User: What surface does this antibody Fv cover on its target, a DUF1844 domain-containing protein from unclassified Planctomycetota?

Target: MPQANFALFLSGLATEALIYLGEVENPLTKKKEKNLQRAKYSIDLLNIIEEKTKGNLSDQEKALLEQLLYDLRMRFVKASEK

Starting antibody: VH: QVQLVQSGAEVKKPGSSVKVSCKASGGSFSDSTFSWVRQAPGQGLEWMGWILVKVGLTNYAQKFQGRVIITADESSNTAYMELNSLKSEDTAVYYCAKVDESVLLAFVGYGDEDNEIWGQGTMVTVSS VL: DIVLTQTPLSLPVSLGDQASISCRSSQSLVDGYGISNLHWYLQKPGQSPKLLIYKVSNRASGVPDRFSGSGSGTDFTLKISRVEAEDLGVYFCSQKLGFAGVTFGAGTKLELK

Structure prediction before any mutation:
Amino acid sequence: MPQANFALFLSGLATEALIYLGEVENPLTKKKEKNLQRAKYSIDLLNIIEEKTKGNLSDQEKALLEQLLYDLRMRFVKASEK
Amino acid sequence: QVQLVQSGAEVKKPGSSVKVSCKASGGSFSDSTFSWVRQAPGQGLEWMGWILVKVGLTNYAQKFQGRVIITADESSNTAYMELNSLKSEDTAVYYCAKVDESVLLAFVGYGDEDNEIWGQGTMVTVSS
Amino acid sequence: DIVLTQTPLSLPVSLGDQASISCRSSQSLVDGYGISNLHWYLQKPGQSPKLLIYKVSNRASGVPDRFSGSGSGTDFTLKISRVEAEDLGVYFCSQKLGFAGVTFGAGTKLELK
């Protein structure tokens, strides 16, 4: 088990969002399936983390979180237009 | 056609520092990762660390933690590796490698592995 | 810390031979998506390393189909069906998982008998 840290925690949430956007295989089903409700939930958790950590992130952690949310929001919009 | 050109060979004394540059031409500099890998004469490859350029996030191998600093300068499209407190066992060829990939996909490890390119290497010799 | 153990460290061959190189990981390299993150590099004499195979079995662009990779979890194999002179050099296995660190095996030198 790798040691828990903030970046690893963000990676898990970002990956869950990608799974539910249909971008990567769901490890339980071995299939790419959209679930936009669950994708939105994972993105909303990242939004909450951004708000709750305001003022407590390094510049690099803040930039990373902002970029992850930006990329995921863009992918969510694309997935929703179908 | 992305190319990486590294700075020239250096001879250093023990206890000093070296800063190797890696200039990229072509491709996206900000949407990329840079890795630094060294190879002592007759030895294998040793990963030192990498940087996600757009956000400045770095990760260093435990062996080099506290001695290595990896940076990137978007204005010059150049990545740097600085190694401090040099010892004779730091004598090696130092390589940079670049992957064009978005921050999200690089961070989660779902990036485009097939566009990795390497610089020509920089020989650093540490001797008295 | 992940350790990659390559065998053999030196592999003398004749041109046209089949060659097989093993890489064993101290830990499973399977990520949360079921993918083993084991890669192969070739370093020809006097050159920088180049990616040969990524994620076990995917050939990089321009790599001939005489190269194949297999394995999962902790045990991986690179095979060359007919060795050509341009294949001589040192082969490294490598692990890379997302933004985590990178590890290389010690290398296998493919050389003429």

Advisor: It covers a mostly helical surface rich in leucines. Heavy CDR-H3 lies across target L10, L18, L68 and L72, CDR-H2 meets the target helix from Q60 to Q67, and light CDR-L1 reaches target T15 and I19. Numbering is sequential along each chain. All structures and effects here are computed predictions, untested by experiment.

User: What does heavy L57S do?

Advisor: Predicted affinity is about unchanged, so leucine stays. Serine only grazes target Q60, where leucine rests, but a new hydrogen bond from the heavy G56 backbone to Q60 may compensate.

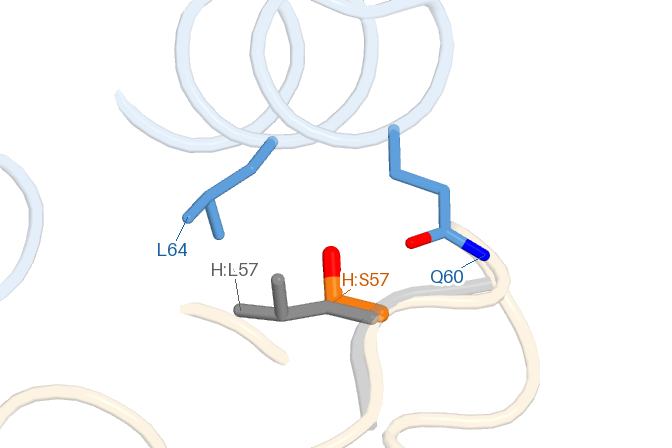
Heavy L57S, with the old side chain gray, the new orange, and target Q60 and L64 blue. Dashes in these pictures mark polar contacts in a single prediction; some don't hold up in repeat predictions, and the text doesn't count them.

User: And heavy G56S, next door?

Advisor: It is predicted to be harmless, without earning a place. Glycine and serine alike only brush target Q60.

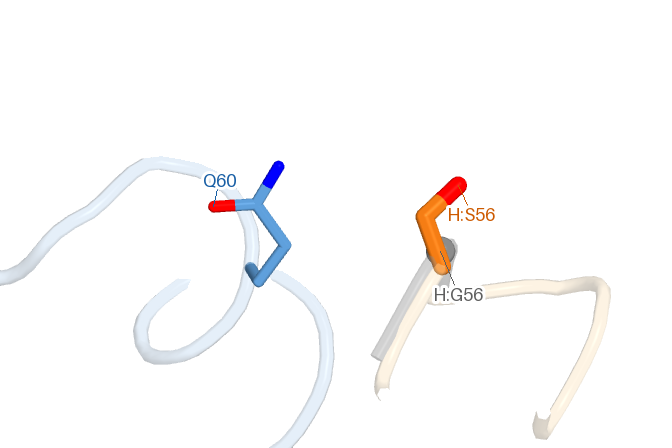
Heavy G56S beside target Q60.

User: What about heavy L105G in CDR-H3?

Advisor: Predicted affinity is lower. Leucine only skims target L18 and R75, and the glycine candidate cannot be placed reliably. Extra loop flexibility is one possible cause.

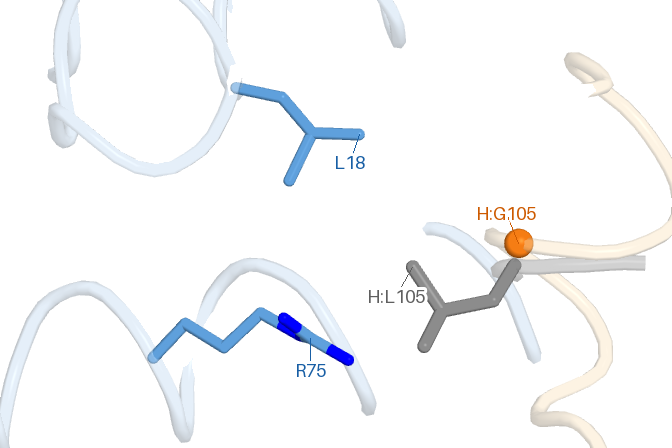
Heavy L105G with target L18 and R75.

User: How does heavy L57F fare?

Advisor: It is predicted to boost binding and becomes the best design so far. The ring keeps target Q60 and adds L64, plausibly burying more hydrophobic surface. Hydrogen bonds also appear from heavy G56 and T58 to target Q60, and from the heavy L104 backbone to target D71.

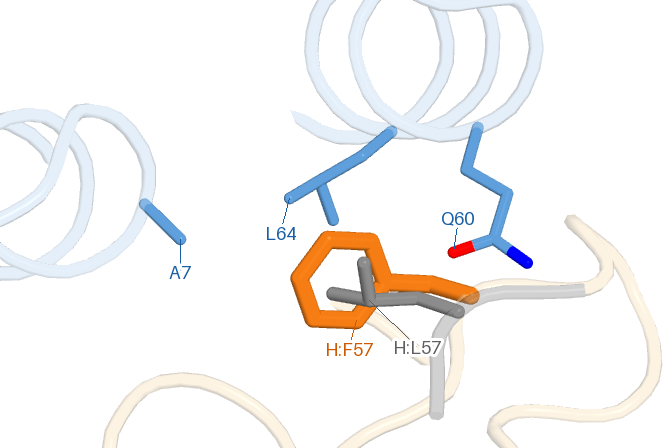
Heavy L57F with target A7, Q60 and L64.

User: What if light Y33F is added?

Advisor: Predicted affinity is higher, and the mutation carries forward. This CDR-L1 ring retains target T15 and I19 and gains L18 and V24. Without its hydroxyl, it may settle better into that nonpolar patch.

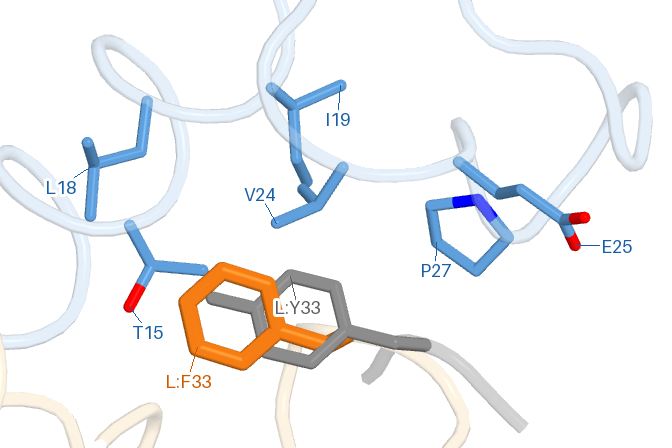
Light Y33F with target T15, L18, I19 and V24.

User: And heavy V55Q?

Advisor: It is predicted to be very harmful. Valine in CDR-H2 sits against target A63, L64 and Q67. A longer, polar glutamine may fit poorly, though its model is too uncertain to show contacts.

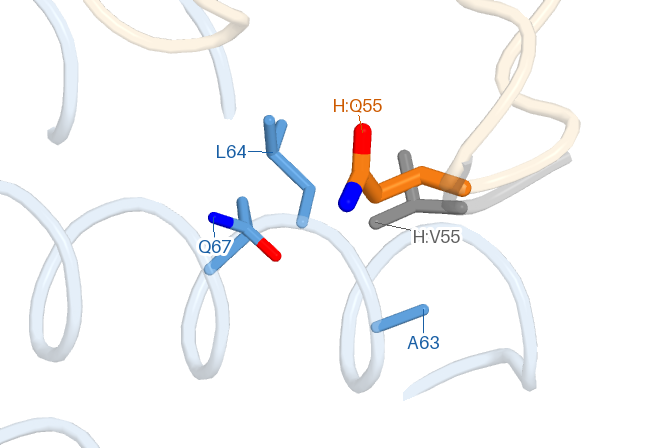
Heavy V55Q with target A63, L64 and Q67.

User: What does light F33N do?

Advisor: It is predicted to diminish binding. Asparagine touches target E25 and hydrogen-bonds to its backbone, apparently a poor trade for the ring's hydrophobic patch.

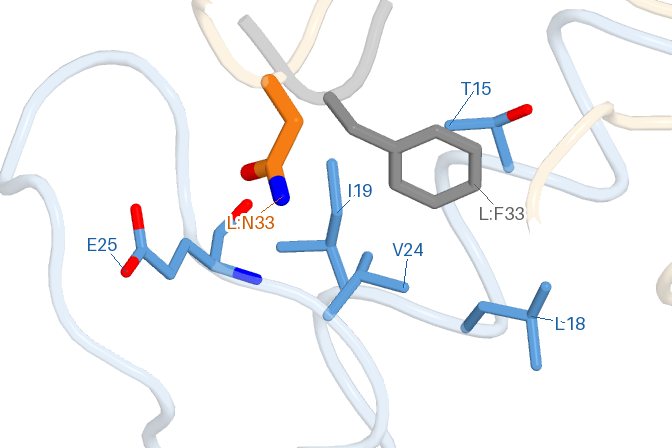
Light F33N with target I19, V24 and E25.

User: How about heavy S102L + heavy L105R + light G32S?

Advisor: Predicted affinity is far lower. All these positions start with only glancing contacts. Arginine forms a salt bridge with target E23 but approaches the similarly charged R75. Heavy L104 loses its bond to target D71, and light F33 leaves target L18. No single mutation can be blamed.

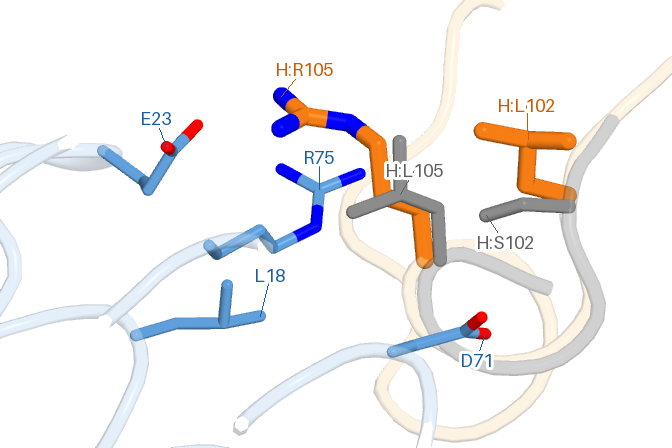
Heavy S102L + L105R with target L18, E23, D71 and R75.

User: And heavy V55M?

Advisor: It is predicted to diminish binding sharply. Methionine keeps target A63 and L64 but loses Q67, while heavy K54, F57 and T58 also shed contacts. Hydrophobicity alone seems insufficient here.

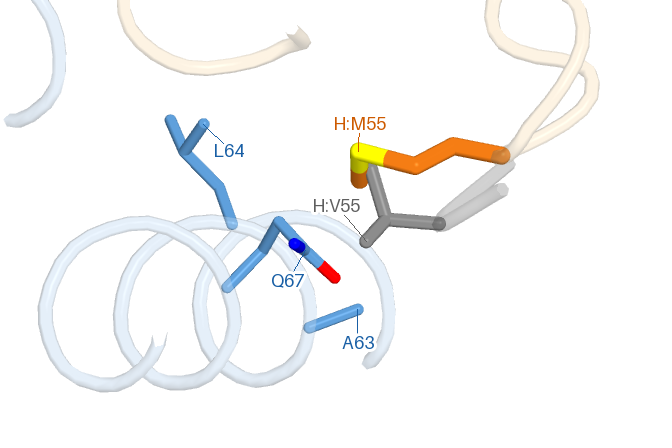
Heavy V55M with target A63, L64 and Q67.

User: What about heavy V55I + V99S + V103L?

Advisor: This candidate's predicted affinity is much lower. Heavy positions 55 and 103 keep their partners, and 99 stays off the interface. However, heavy L104 loses target L68 and its bond to D71, suggesting that the combination disturbs CDR-H3.

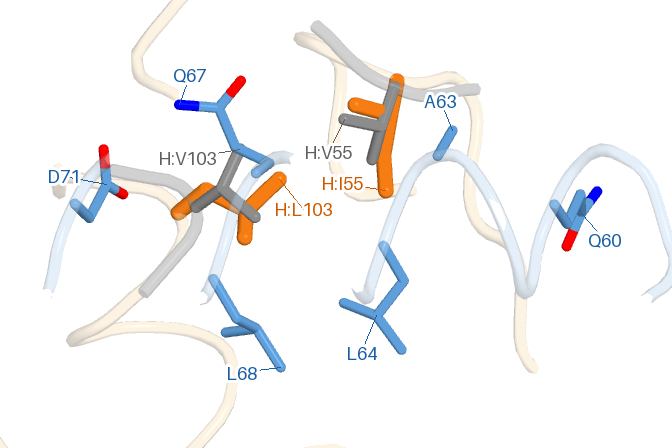
Heavy V55I + V103L with target A63, L64, Q67 and L68.

User: And heavy F57V + heavy F107L + light D31Y?

Advisor: The set is predicted to be helpful and becomes the best design so far. Light Y31 reaches target I19 and P27, where aspartate had no lasting contact. Heavy V57 keeps target Q60 and L64, while heavy L107 holds target A7, L10, S11 and L68 but releases L64.

Heavy V108 also gains target T15 and L18, and heavy Y110 bonds to the target E23 backbone, although the hydrogen bonds to target Q60 disappear. Broader nonpolar coverage may explain the gain, but the credit cannot be divided.

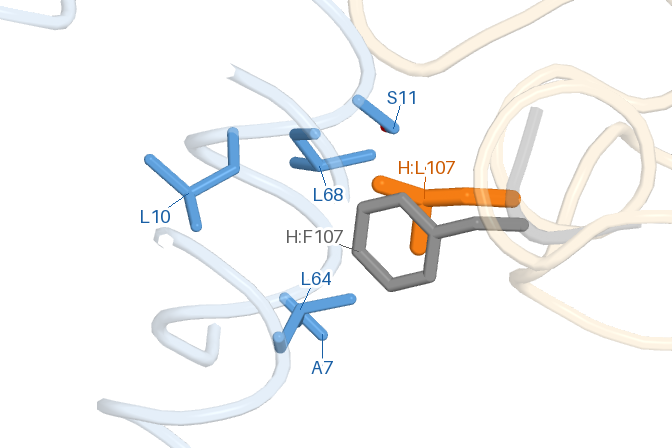
Heavy F107L with target A7, L10, S11, L64 and L68.

User: What does reverting with light F33Y do now?

Advisor: Predicted affinity hardly moves, so phenylalanine stays. In the best design so far, this ring now lies against target P2 and L8, with its backbone bonded to target S11. Tyrosine does the same, so this setting seems to tolerate the hydroxyl, though heavy Y110 loses a hydrogen bond to target K32.

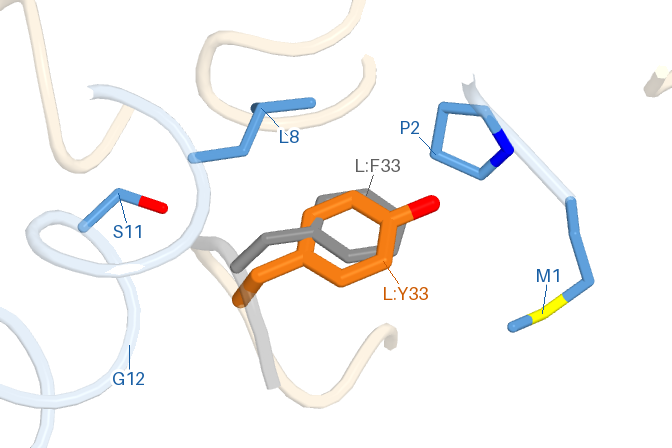
Light F33Y with target P2, L8 and S11.

User: And light F33D?

Advisor: It is predicted to be harmful. Aspartate gives up the ring's contacts and merely grazes target T15, while light Y31 and I35 lose target P27 and V24, respectively. A small, charged group probably cannot replace the ring's nonpolar surface.

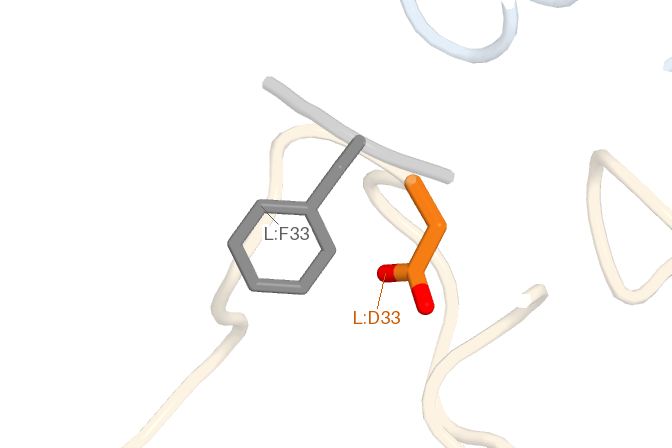
Light F33D, with the old binder laid onto the new pose.

User: How about heavy V55I + light G32S + light F33T?

Advisor: Predicted affinity is lower, and the antibody shifts position. Heavy I55 keeps valine's partners, light S32 gains a hydrogen bond to target T15, and light T33 meets target T15 and V24 instead of P2 and L8. Heavy T58 regains its bonds to target Q60, but heavy V57, heavy Y110 and light Y31 lose contacts. The individual effects are inseparable.

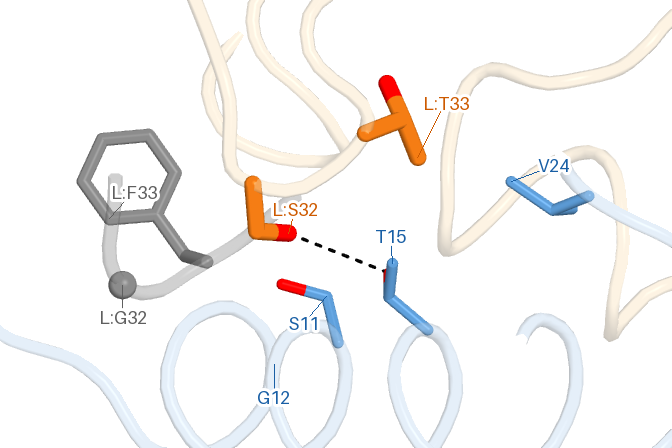
Light G32S + F33T with target T15 and V24, the old binder laid onto the new pose.

User: What does heavy V55I do alone?

Advisor: It is predicted to diminish binding greatly. Isoleucine keeps target A63 and L64, but both it and heavy K54 lose target Q67. Heavy V57 also leaves target L64, and light F99 leaves target L8. Together with glutamine and methionine, this suggests little room for anything larger than valine.

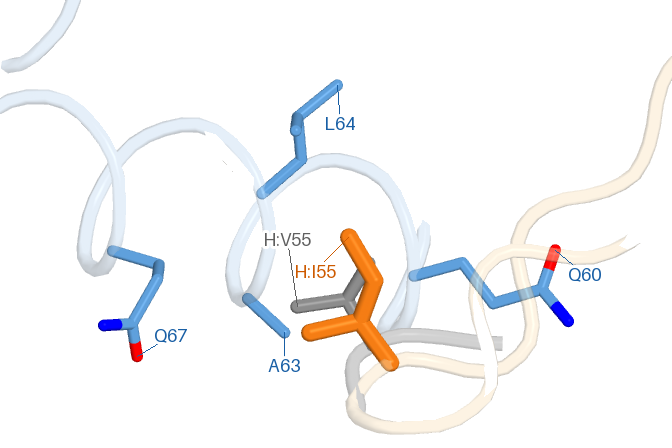
Heavy V55I with target Q60, A63, L64 and Q67.

User: And heavy V108I + light G34R + light A100P?

Advisor: The combination is predicted to be very harmful. Heavy I108 trades target A14 for S11, light R34 turns a faint contact with target S11 into a hydrogen bond, and light P100 keeps target P2 but loses L8. Light Y31 and F33 gain contacts, yet heavy L107 loses target A7 and L10, and heavy Y110 its bond to target E23. The added bulk may unseat CDR-H3.

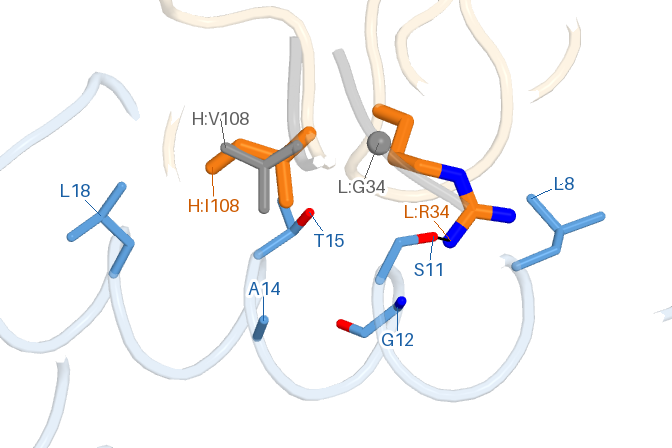
Heavy V108I + light G34R with target S11, A14, T15 and L18.

User: What about light Y31W?

Advisor: It is predicted to be harmless but no better, so tyrosine stays. Tryptophan gives up target I19 and P27 without finding a stable partner, so the contacts do not explain this tolerance.

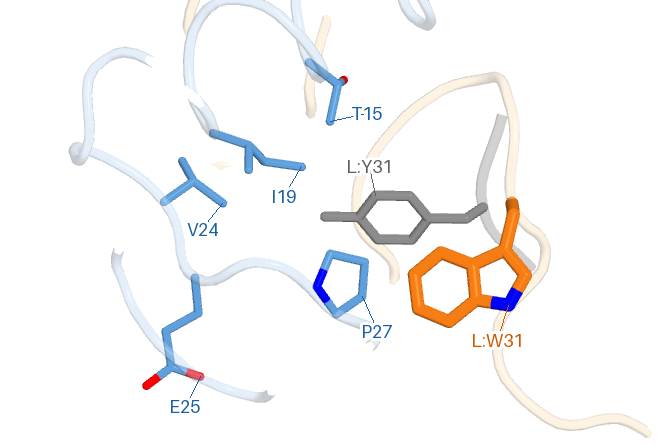
Light Y31W with target I19, V24 and P27.

User: And heavy G56P + light G32V + light F99T?

Advisor: Predicted affinity is far lower. Light V32 gains target T15, but light T99 in CDR-L3 loses most of the ring's contact with target A7 and L8, and heavy P56 no longer brushes target Q60. Heavy V57, heavy Y110 and light Y31 lose contacts too. The missing ring or a constrained backbone could contribute, but neither is isolated.

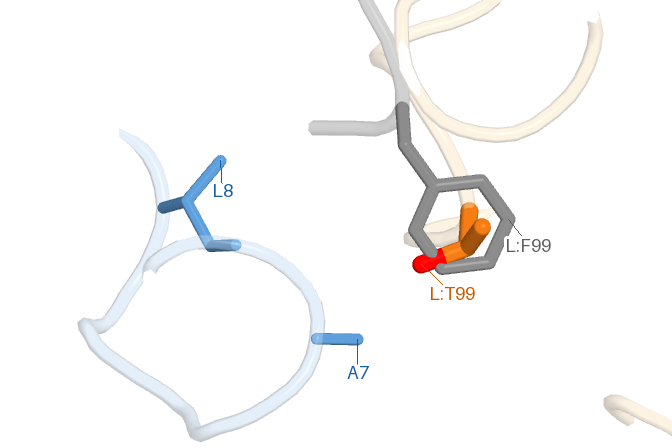
Light F99T with target A7 and L8.

User: Which design comes out best overall?

Advisor: It carries heavy L57V + heavy F107L + light D31Y + light Y33F. Its predicted affinity is far higher than the starting antibody's, and its interface is modelled with confidence.

Final antibody: VH: QVQLVQSGAEVKKPGSSVKVSCKASGGSFSDSTFSWVRQAPGQGLEWMGWILVKVGVTNYAQKFQGRVIITADESSNTAYMELNSLKSEDTAVYYCAKVDESVLLALVGYGDEDNEIWGQGTMVTVSS VL: DIVLTQTPLSLPVSLGDQASISCRSSQSLVYGFGISNLHWYLQKPGQSPKLLIYKVSNRASGVPDRFSGSGSGTDFTLKISRVEAEDLGVYFCSQKLGFAGVTFGAGTKLELK

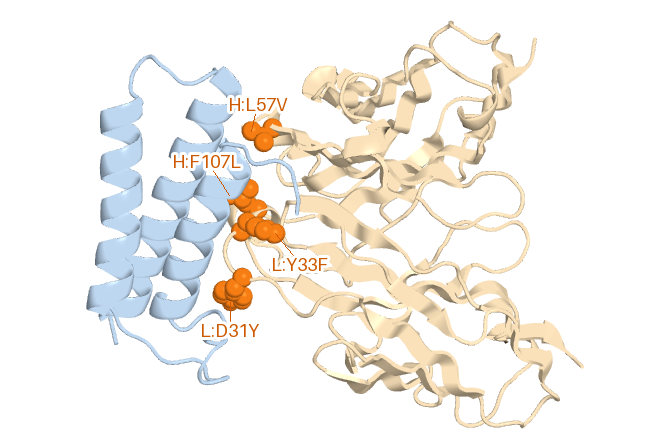
The final complex, with the target pale blue, the binder pale orange and the mutated side chains as orange spheres.

User: So what does this target want from a binder?

Advisor: The predictions favor closely fitted, nonpolar coverage of its helices. Aliphatic heavy L104, L107 and V108 cover the patch around target L10, L18, L68 and L72, while heavy Y110 hydrogen-bonds to the target loop at E23 and K32. Against target A63, L64 and Q67, heavy 55 favors valine, whereas heavy 57 is more permissive. Light 33 favors an aromatic ring, which joins light F99 and A100 around target L8, and light 31 accepts tyrosine or tryptophan.

The predictions argue against enlarging heavy V55, putting glycine at heavy 105, or placing small polar residues at light 33. A new hydrogen bond or salt bridge seldom appears to repay the loss of close nonpolar contact.